Side-chain edits in a nanobody designed against a Paenibacillus protein

The target was a peptidase A2 domain-containing protein from an unclassified Paenibacillus, possibly a single domain of it. The site comprised a helical surface and an adjoining loop.

Target sequence: MRVQKRADINFKSFEGWTPLHVAVDISLDGTIQSGGSPGEEPTEVIKYLLDNGADITILECNGKTPIDIAKDNNSQKIINFLENY

Starting nanobody (VHH): QVQLVESGGGLVQAGGSLRLSCAASGITGEILYEGWYRQAPGKERELVAGIIVRVGISYYADSVKGRFTISRDNAKNTVYLQMNSLKPEDTAVYYCAAKLEGTPGNLYWGQGTQVTVSS

In silico complex, binder last:
């Protein structure tokens, strides 16, 4: 028997960030700060979260959804991925 | 002051194993994400593995899936990278990175630890 993870996939951090907000932000941060360019962001963890019930509509403390985070950072790849999911 | 300190690098024969550690100190809030990145000579730094801390979800670059495992000791604020079946193409400086609450658009980085895999 496998033990399921106890964490709520939609839990909110102190500032309202869900795992999906985090995944979007780190895909951008990791790419840019590692010398990559916009359009090279990995989407695999974002897909995994969505496939497992992550709620794309949850707002963090400044009223932003995960898509809003991607828009603020001009990541068309992540915007397209989230909008077409 | 937030500090990330990597350790555990070294020289190893192809097929061997290494375990990297990254200890975080000076943390004043929640760590949301920790990841391992690597940079080979003449190449850009690339993601190797990451963990979304609260939910314990790990993910990996295709090139290391099945060989590398990221894990975390939450009590020690320490993240690990177990590297098995090492290949010469895994040779790189390995960096730990962290996303803290309240730092949108920014990652903290360690200084790196060298991993060299000889054939």
């Amino acid at each position: 028997m496998r033990v399921q993870k106890r964490a709520d996939i939609n839990f909110k951090s102190f500032e309202g960030w869900t795992p999906l907000h985090v995944a979007v932000d780190i895909s951008l941060d990791g790419t840019i700060q590692s010398g990559g360019s916009p359009g090279e962001e990995p989407t695999e963890v974002i897909k995994y979260l969505l496939d497992n019930g992550a709620d794309i509509t949850i707002l963090e403390c400044n009223g932003k959804t995960p898509i809003d985070i991607a828009k603020d950072n001009n990541s068309q790849k992540i915007i397209n991925f989230l909008e077409n999911y | 002051q937030v500090q990330l300190v990597e350790s555990g690098g070294g020289l190893v024969q192809a097929g061997g194993s290494l375990r990297l550690s990254c200890a975080a100190s000076g943390i004043t809030g929640e760590i949301l994400y920790e990841g391992w990145y690597r940079q080979a000579p003449g190449k850009e730094r690339e993601l190797v593995a990451g963990i979304i801390v609260r939910v314990g979800i790990s993910y990996y670059a295709d090139s290391v899936k099945g060989r590398f495992t990221i894990s975390r000791d939450n009590a020690k604020n320490t993240v690990y990278l177990q590297m098995n079946s090492l290949k010469p193409e895994d040779t790189a400086v390995y960096y730990c990175a962290a996303k803290l609450e309240g730092t949108p658009g920014n990652l903290y980085w360690g200084q790196g630890t060298q991993v060299t895999v000889s054939s």

Numbering runs sequentially along each chain and follows no antibody scheme. The target's helices presented hydrophobic Pro19, Val22, Ala23, Ile26, Val45 and Tyr48 alongside acidic Asp25, Asp29 and Glu44, while its loop supplied Phe11, Ser13, Phe14, Glu15 and Trp17. All structures and outcomes here are computed predictions, plausible but untested by experiment. In each round, a script edited the best nanobody so far, termed the baseline.

Round 1 introduced Tyr33→Leu + Ile57→Leu + Lys99→Phe + Gly105→Thr. Tyr33 and Lys99 had touched target Ile26, and Ile57 target Tyr48. Lys99 had also formed salt bridges to target Asp25 and Asp29, and the Gly105 backbone a hydrogen bond to Asp25. Computed binding went down sharply, and the nanobody could not be placed reliably. Removing a positive charge beside two aspartates was a plausible cause, though it was not tested alone.

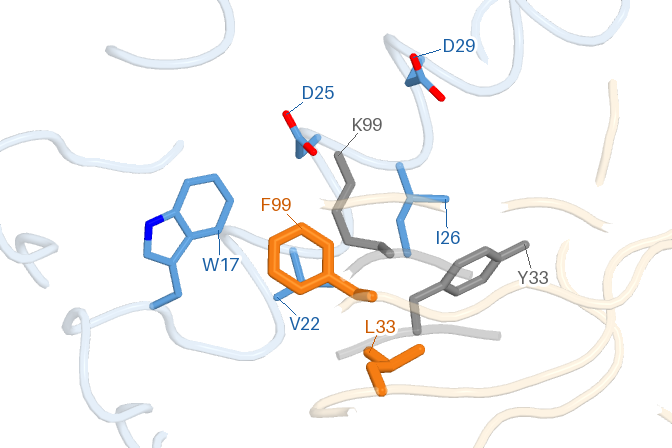
Lys99→Phe and Tyr33→Leu near target Asp25, Ile26 and Asp29, with old side chains gray, new ones orange and target residues blue. Dashes in these pictures mark polar contacts in a single prediction; only those that persist from model to model count as bonds in the text.

Round 2 tested Glu101→Tyr + Gly102→Met in CDR3. Glu101 had hydrogen-bonded to target Ser13 and the backbone of Phe14 and Glu15, and the Gly102 backbone to target Glu15. The predicted effect was negative. Tyr101 only grazed target Glu15, Met102 lay against Glu15 and Trp17, and binder Pro104 lost its contact with that tryptophan. The added bulk apparently could not replace the hydrogen bonds to the loop.

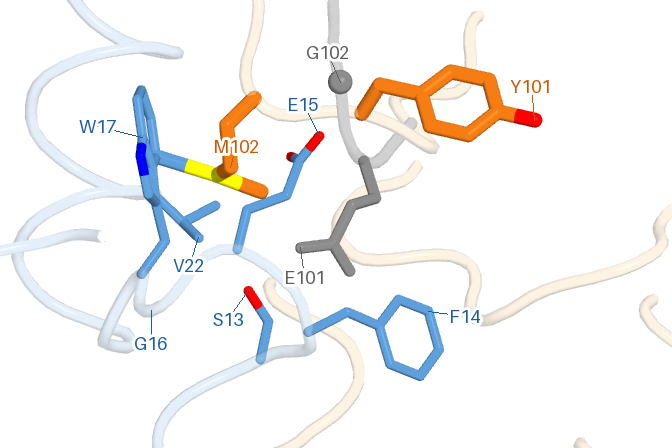
Glu101→Tyr and Gly102→Met beside target Ser13, Phe14, Glu15 and Trp17.

In round 3, Gly56→Tyr + Pro104→Tyr replaced a glycine with no regular partner and a proline resting on target Trp17. Predicted affinity was lower. Tyr56 found no partner either, and Tyr104 still met Trp17. Binder Lys99 gained contact with that tryptophan but lost its salt bridge to target Asp29, while binder Leu107 left target Gln33. These indirect losses may have been the cost.

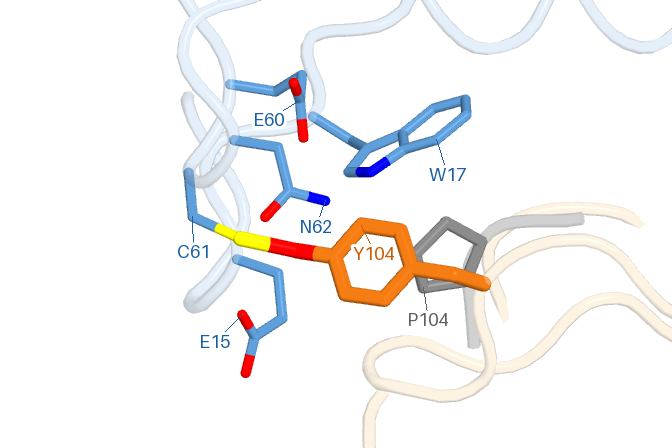
Pro104→Tyr near target Glu15 and Trp17, with the old binder superposed on the new pose.

Round 4 combined Arg54→Ser + Leu107→Tyr. Arg54 had leaned on target Phe11, and Leu107 on target Asp29 and Gln33. Computed binding went up, and this variant became the baseline. Ser54 kept the Phe11 contact, and Tyr107 met target Asp29 and Ile32. Binder Lys99 settled against target Trp17 and Asp25, giving up Ile26 and the Asp29 salt bridge. A small side chain may have fitted better beside Phe11, but neither edit could be credited separately.

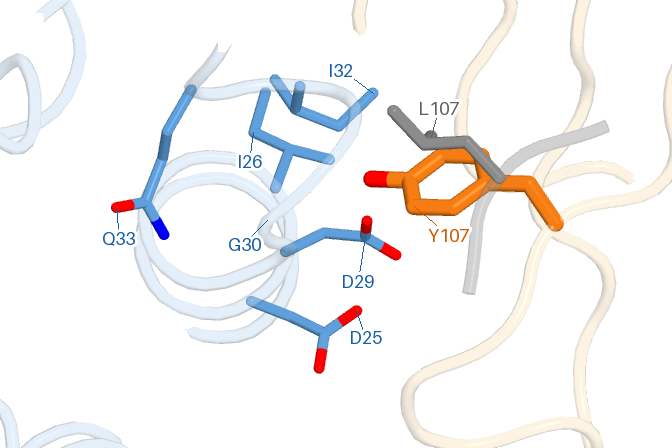
Leu107→Tyr beside target Asp29, Ile32 and Gln33.

Round 5 introduced Leu32→Lys + Tyr33→Val + Ile57→Leu + Gly102→Ser. Leu32 had touched target Trp17 and Val22, Tyr33 target Ile26, and Ile57 target Val3, Tyr48 and Leu49; the Gly102 backbone had bonded to target Glu15. The set was predicted to be strongly deleterious. No dependable complex emerged, possibly in part because lysine brought a charge to a hydrophobic contact.

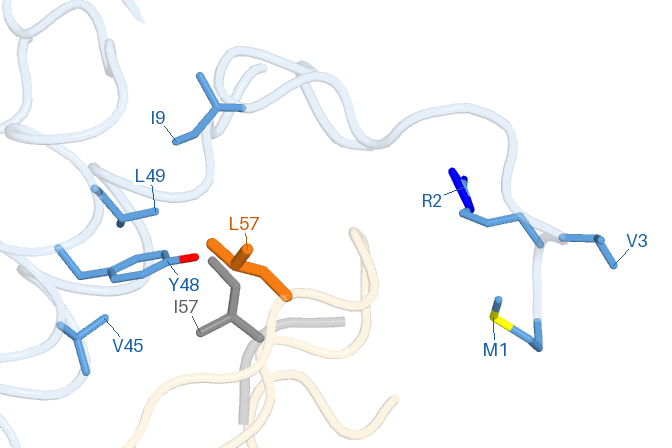
Ile57→Leu near target Val3, Tyr48 and Leu49.

The edits in round 6 were Ile52→Lys + Ser54→Ile + Val55→Leu + Gly105→Asn. Ile52 had covered target Pro19, Val22 and Ala23, and Ser54 had met target Phe11. Val55 had touched target Pro19 and shared a backbone hydrogen bond with Gln4, while Gly105 had skimmed target Asp25 and Asp29. Predicted affinity was much lower, and the binding mode was uncertain. Burying lysine against the nonpolar patch under Ile52 would probably be costly.

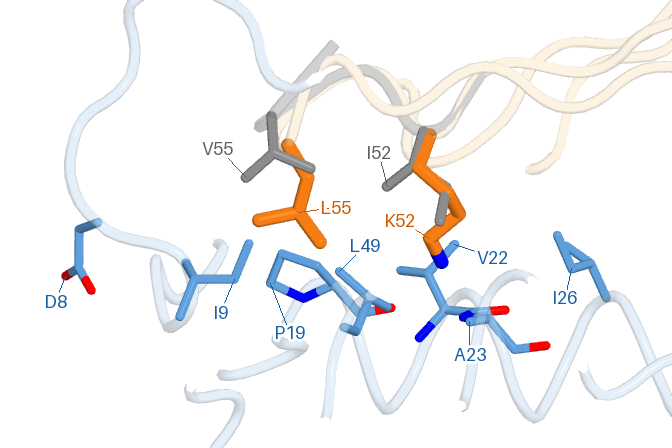
Ile52→Lys and Val55→Leu near target Pro19, Val22 and Ala23, with the variant superposed on the earlier pose.

Round 7 tested Glu30→Tyr + Tyr33→Arg + Ile57→Val + Ser58→Pro. Glu30 had touched target Ser13, Tyr33 target Ile26, and Ile57 target Val3, Tyr48 and Leu49; Ser58 had brushed the target's N-terminus. The predicted effect was positive, and all four edits were carried forward. In a shifted pose, Arg33 formed salt bridges with target Asp25 and Asp29 and lay along Val22 and Ile26. Tyr30 reached target Phe11 as well as Ser13, Val57 kept only Tyr48, and Pro58 had no lasting contact. Binder Ile52 also gained target Ile26. Arginine's long stem and charged tip seemed well matched to this hydrophobic and acidic helix, although its contribution was not isolated.

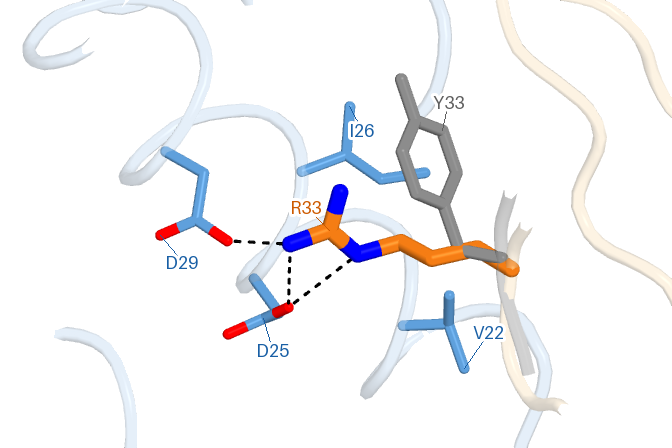
Tyr33→Arg beside target Val22, Asp25, Ile26 and Asp29.

Round 8 applied Leu32→Ile + Val53→Phe + Ser54→Gly + Gly56→Asp. Leu32 had touched target Trp17 and Val22, and Ser54 target Phe11; the other two had no consistent partners. Computed binding went down steeply. Binder Ile32 kept the leucine's contacts, but Phe53, Gly54 and Asp56 did not engage, and binder Tyr30 moved from target Phe11 and Ser13 to Phe14. Losing hold of Phe11 may have contributed.

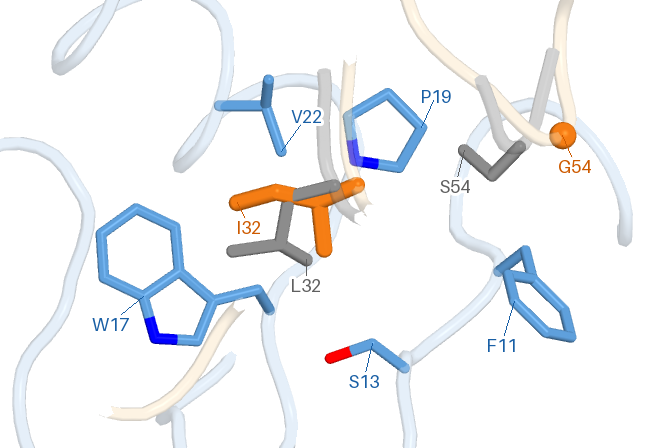
Leu32→Ile and Ser54→Gly near target Phe11, Trp17 and Val22.

In round 9, the edits were Tyr30→Phe + Ile52→Tyr + Val57→Glu + Pro58→Gln. Tyr30 had met target Phe11 and Ser13, Ile52 the target's nonpolar patch, and Val57 target Tyr48, while Pro58 had been free. The predicted effect was strongly negative, with no trustworthy placement. Tyrosine may have been too large for the patch, and glutamate a poor partner for the Tyr48 ring.

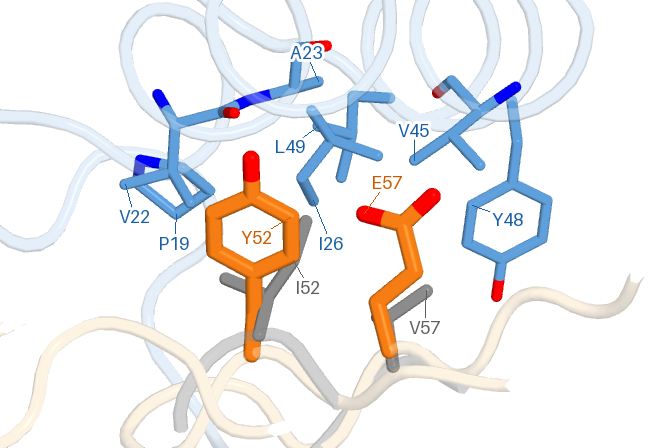
Ile52→Tyr and Val57→Glu near target Pro19, Ile26 and Tyr48, with the variant superposed on the earlier pose.

Round 10 combined Tyr59→Asn + Leu100→Ile + Tyr107→Leu, the last restoring the starting residue. Tyr59 had rested on target Ile26 and Val45, Leu100 had lacked a stable contact, and Tyr107 had by then only grazed target Asp29 and Gln33. Predicted affinity was higher, making this the baseline. The new side chains touched the target lightly at most, so their own contacts did not explain the gain. Elsewhere, binder Leu47 reached target Gly30, binder Lys99 regained target Trp17, and binder Asp62 no longer sat close to target Glu44, which may have relieved charge repulsion.

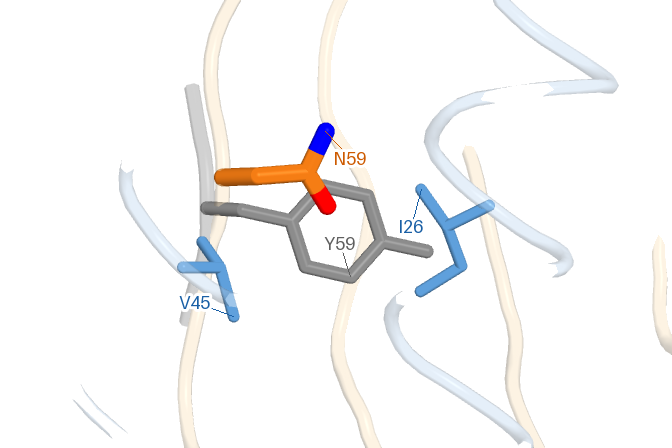
Tyr59→Asn beside target Ile26 and Val45.

Round 11 introduced Leu32→Phe + Ile52→Asn + Gly56→Val + Pro58→Ala. Leu32 had touched target Trp17 and Val22, and Ile52 target Pro19, Val22, Ala23 and Ile26. Gly56 had been free, and Pro58 had just reached target Val45. The combination was predicted to be highly deleterious and gave no reliable structure of the complex. Polar asparagine was probably a poor substitute on the hydrophobic patch, though the other edits could also have mattered.

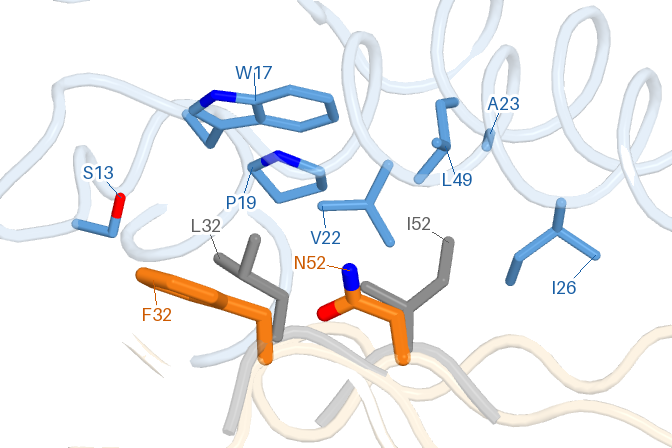
Ile52→Asn and Leu32→Phe near target Trp17, Pro19 and Val22, with the variant superposed on the earlier pose.

In round 12, Leu32→Met + Ser54→Gly changed the leucine against target Trp17 and Val22 and the serine against target Phe11. Computed binding went down substantially. Met32 kept both partners, but Gly54 lost Phe11. Binder Lys99 left target Trp17, while binder Glu101 gained packing with target Ser13 and Phe14. As in round 8, glycine removed a contact and may have loosened CDR2, but Leu32 had changed on both occasions.

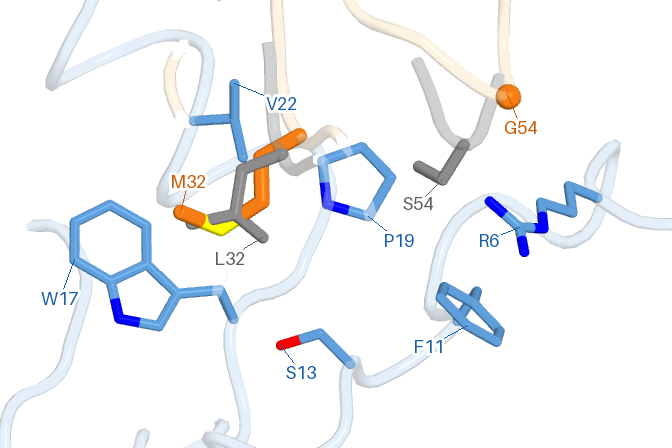
Leu32→Met and Ser54→Gly near target Phe11, Trp17 and Val22.

Round 13 tested Ser54→Thr + Gly56→Ile + Asn59→Gly + Glu101→Gln. Ser54 had touched target Phe11, Gly56 nothing consistently, and Asn59 target Ile26 and Val45 only faintly; Glu101 had hydrogen-bonded to the target loop. Predicted affinity was far lower, and the pose was unresolved. Glutamine may have accepted the loop's hydrogen bonds less well than a carboxylate, or the branched residues may have strained CDR2.

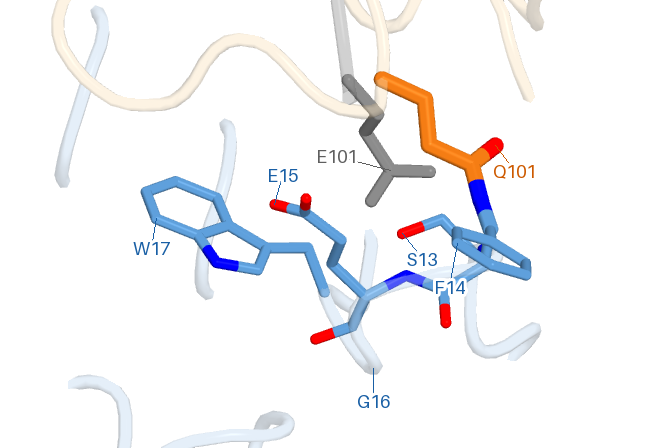
Glu101→Gln beside target Ser13, Phe14 and Glu15.

Round 14 paired Leu32→Phe + Pro58→Phe. Leu32 had sat against target Trp17 and Val22, and Pro58 at the edge of target Val45. The predicted effect was large and negative, leaving no credible pose to inspect. An aromatic ring may not have fitted the leucine's space, consistent with round 11, although the proline edit could not be excluded.

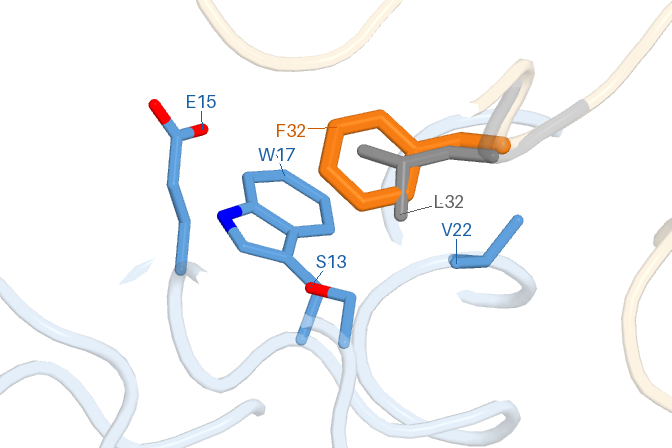
Leu32→Phe beside target Trp17 and Val22.

Round 15 applied Arg33→Glu + Ile52→Asp + Glu101→Tyr. Arg33 had bridged target Asp25 and Asp29, Ile52 had covered the target's nonpolar patch, and Glu101 had bonded to its loop. Computed binding went down by a wide margin, with no well-defined complex. Each edit had a plausible cost: an acid facing acids, a charge on a hydrophobic surface, and the loss of hydrogen bonds seen in round 2.

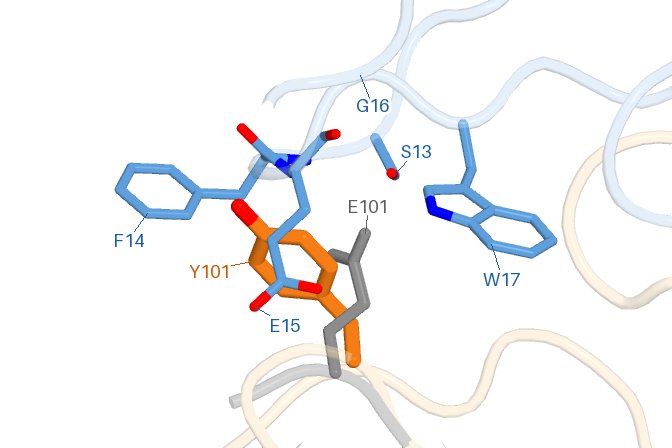
Glu101→Tyr near target Ser13, Phe14 and Glu15, with the variant superposed on the earlier pose.

Round 16 introduced Glu101→Asp + Thr103→Tyr. Glu101 had bonded to the target loop while lying near the like charge of its Glu15, and Thr103 had no regular partner. The pair was predicted to be about neutral, and the baseline was retained. Asp101 kept the hydrogen bonds to target Ser13 and the Phe14 and Glu15 backbone without the close approach of charges, and Tyr103 stayed unengaged. Any benefit may have been offset as binder Lys99 lost its salt bridge to target Asp25 and binder Gly102 its hydrogen bond to target Glu15.

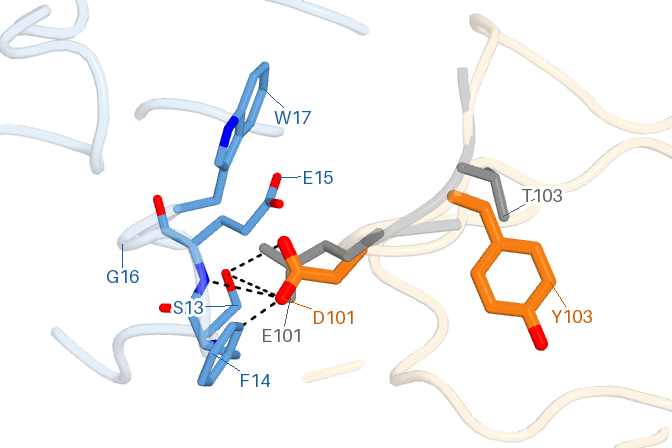
Glu101→Asp and Thr103→Tyr near target Ser13, Phe14, Glu15 and Trp17.

Round 17 combined Arg33→Lys + Ser54→Arg + Val55→Tyr. Arg33 had paired with target Asp25 and Asp29, Ser54 had touched target Phe11, and Val55 target Asp8 and Pro19. Predicted affinity was much lower, and the nanobody's position was uncertain. Arg54 had been accommodated in the starting design, so lysine's shorter reach or tyrosine's bulk may have mattered more.

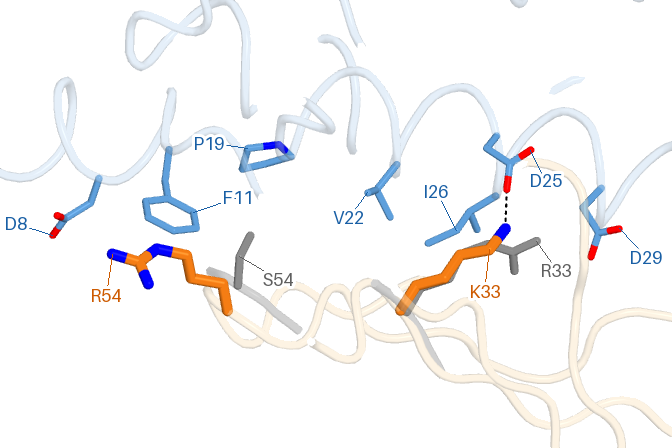
Arg33→Lys and Ser54→Arg near target Phe11, Asp25 and Asp29.

The best design was the baseline from round 10, with a confidently modelled interface and far higher predicted affinity than the start. It carried Glu30→Tyr + Tyr33→Arg + Arg54→Ser + Ile57→Val + Ser58→Pro + Tyr59→Asn + Leu100→Ile.

Final sequence: QVQLVESGGGLVQAGGSLRLSCAASGITGYILREGWYRQAPGKERELVAGIIVSVGVPNYADSVKGRFTISRDNAKNTVYLQMNSLKPEDTAVYYCAAKIEGTPGNLYWGQGTQVTVSS

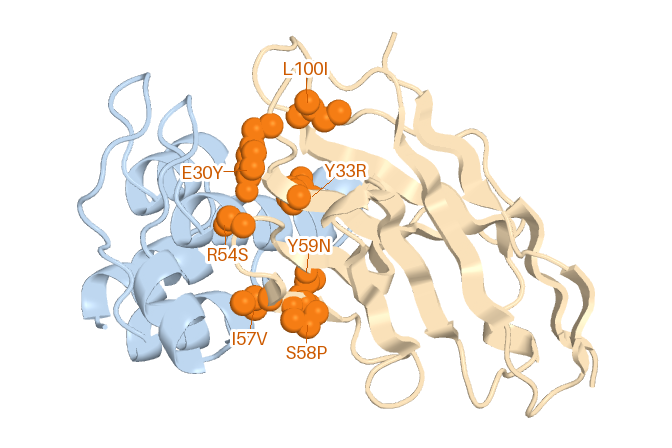
The final complex, with the target pale blue, the binder pale orange and side chains that differ from the start as orange spheres.

Because edits always came in groups, the preferences of individual positions remained inferences. The predictions favored medium-sized aliphatic side chains at the hydrophobic center, with binder Leu32 on target Trp17 and Val22 and binder Ile52 on target Pro19, Val22, Ala23 and Ile26. Around these, binder Val55 met target Asp8 and Pro19, Val57 met target Tyr48, and aromatic Tyr30 and small Ser54 shared target Phe11. They also favored positive charge opposite the helical acids: binder Arg33 at target Asp25 and Asp29, Lys99 at target Asp25, and framework Lys65 at target Glu44, with framework Tyr37 adding a hydrogen bond to target Asp29. The target loop from Ser13 to Glu15 was best served by a carboxylate, glutamate or aspartate, at binder position 101. The predictions disfavored binders that replaced Leu32 even conservatively, put a charged, polar or aromatic residue at 52, reduced 54 to glycine, removed the positive charge at 33 or 99, or gave up the carboxylate at 101.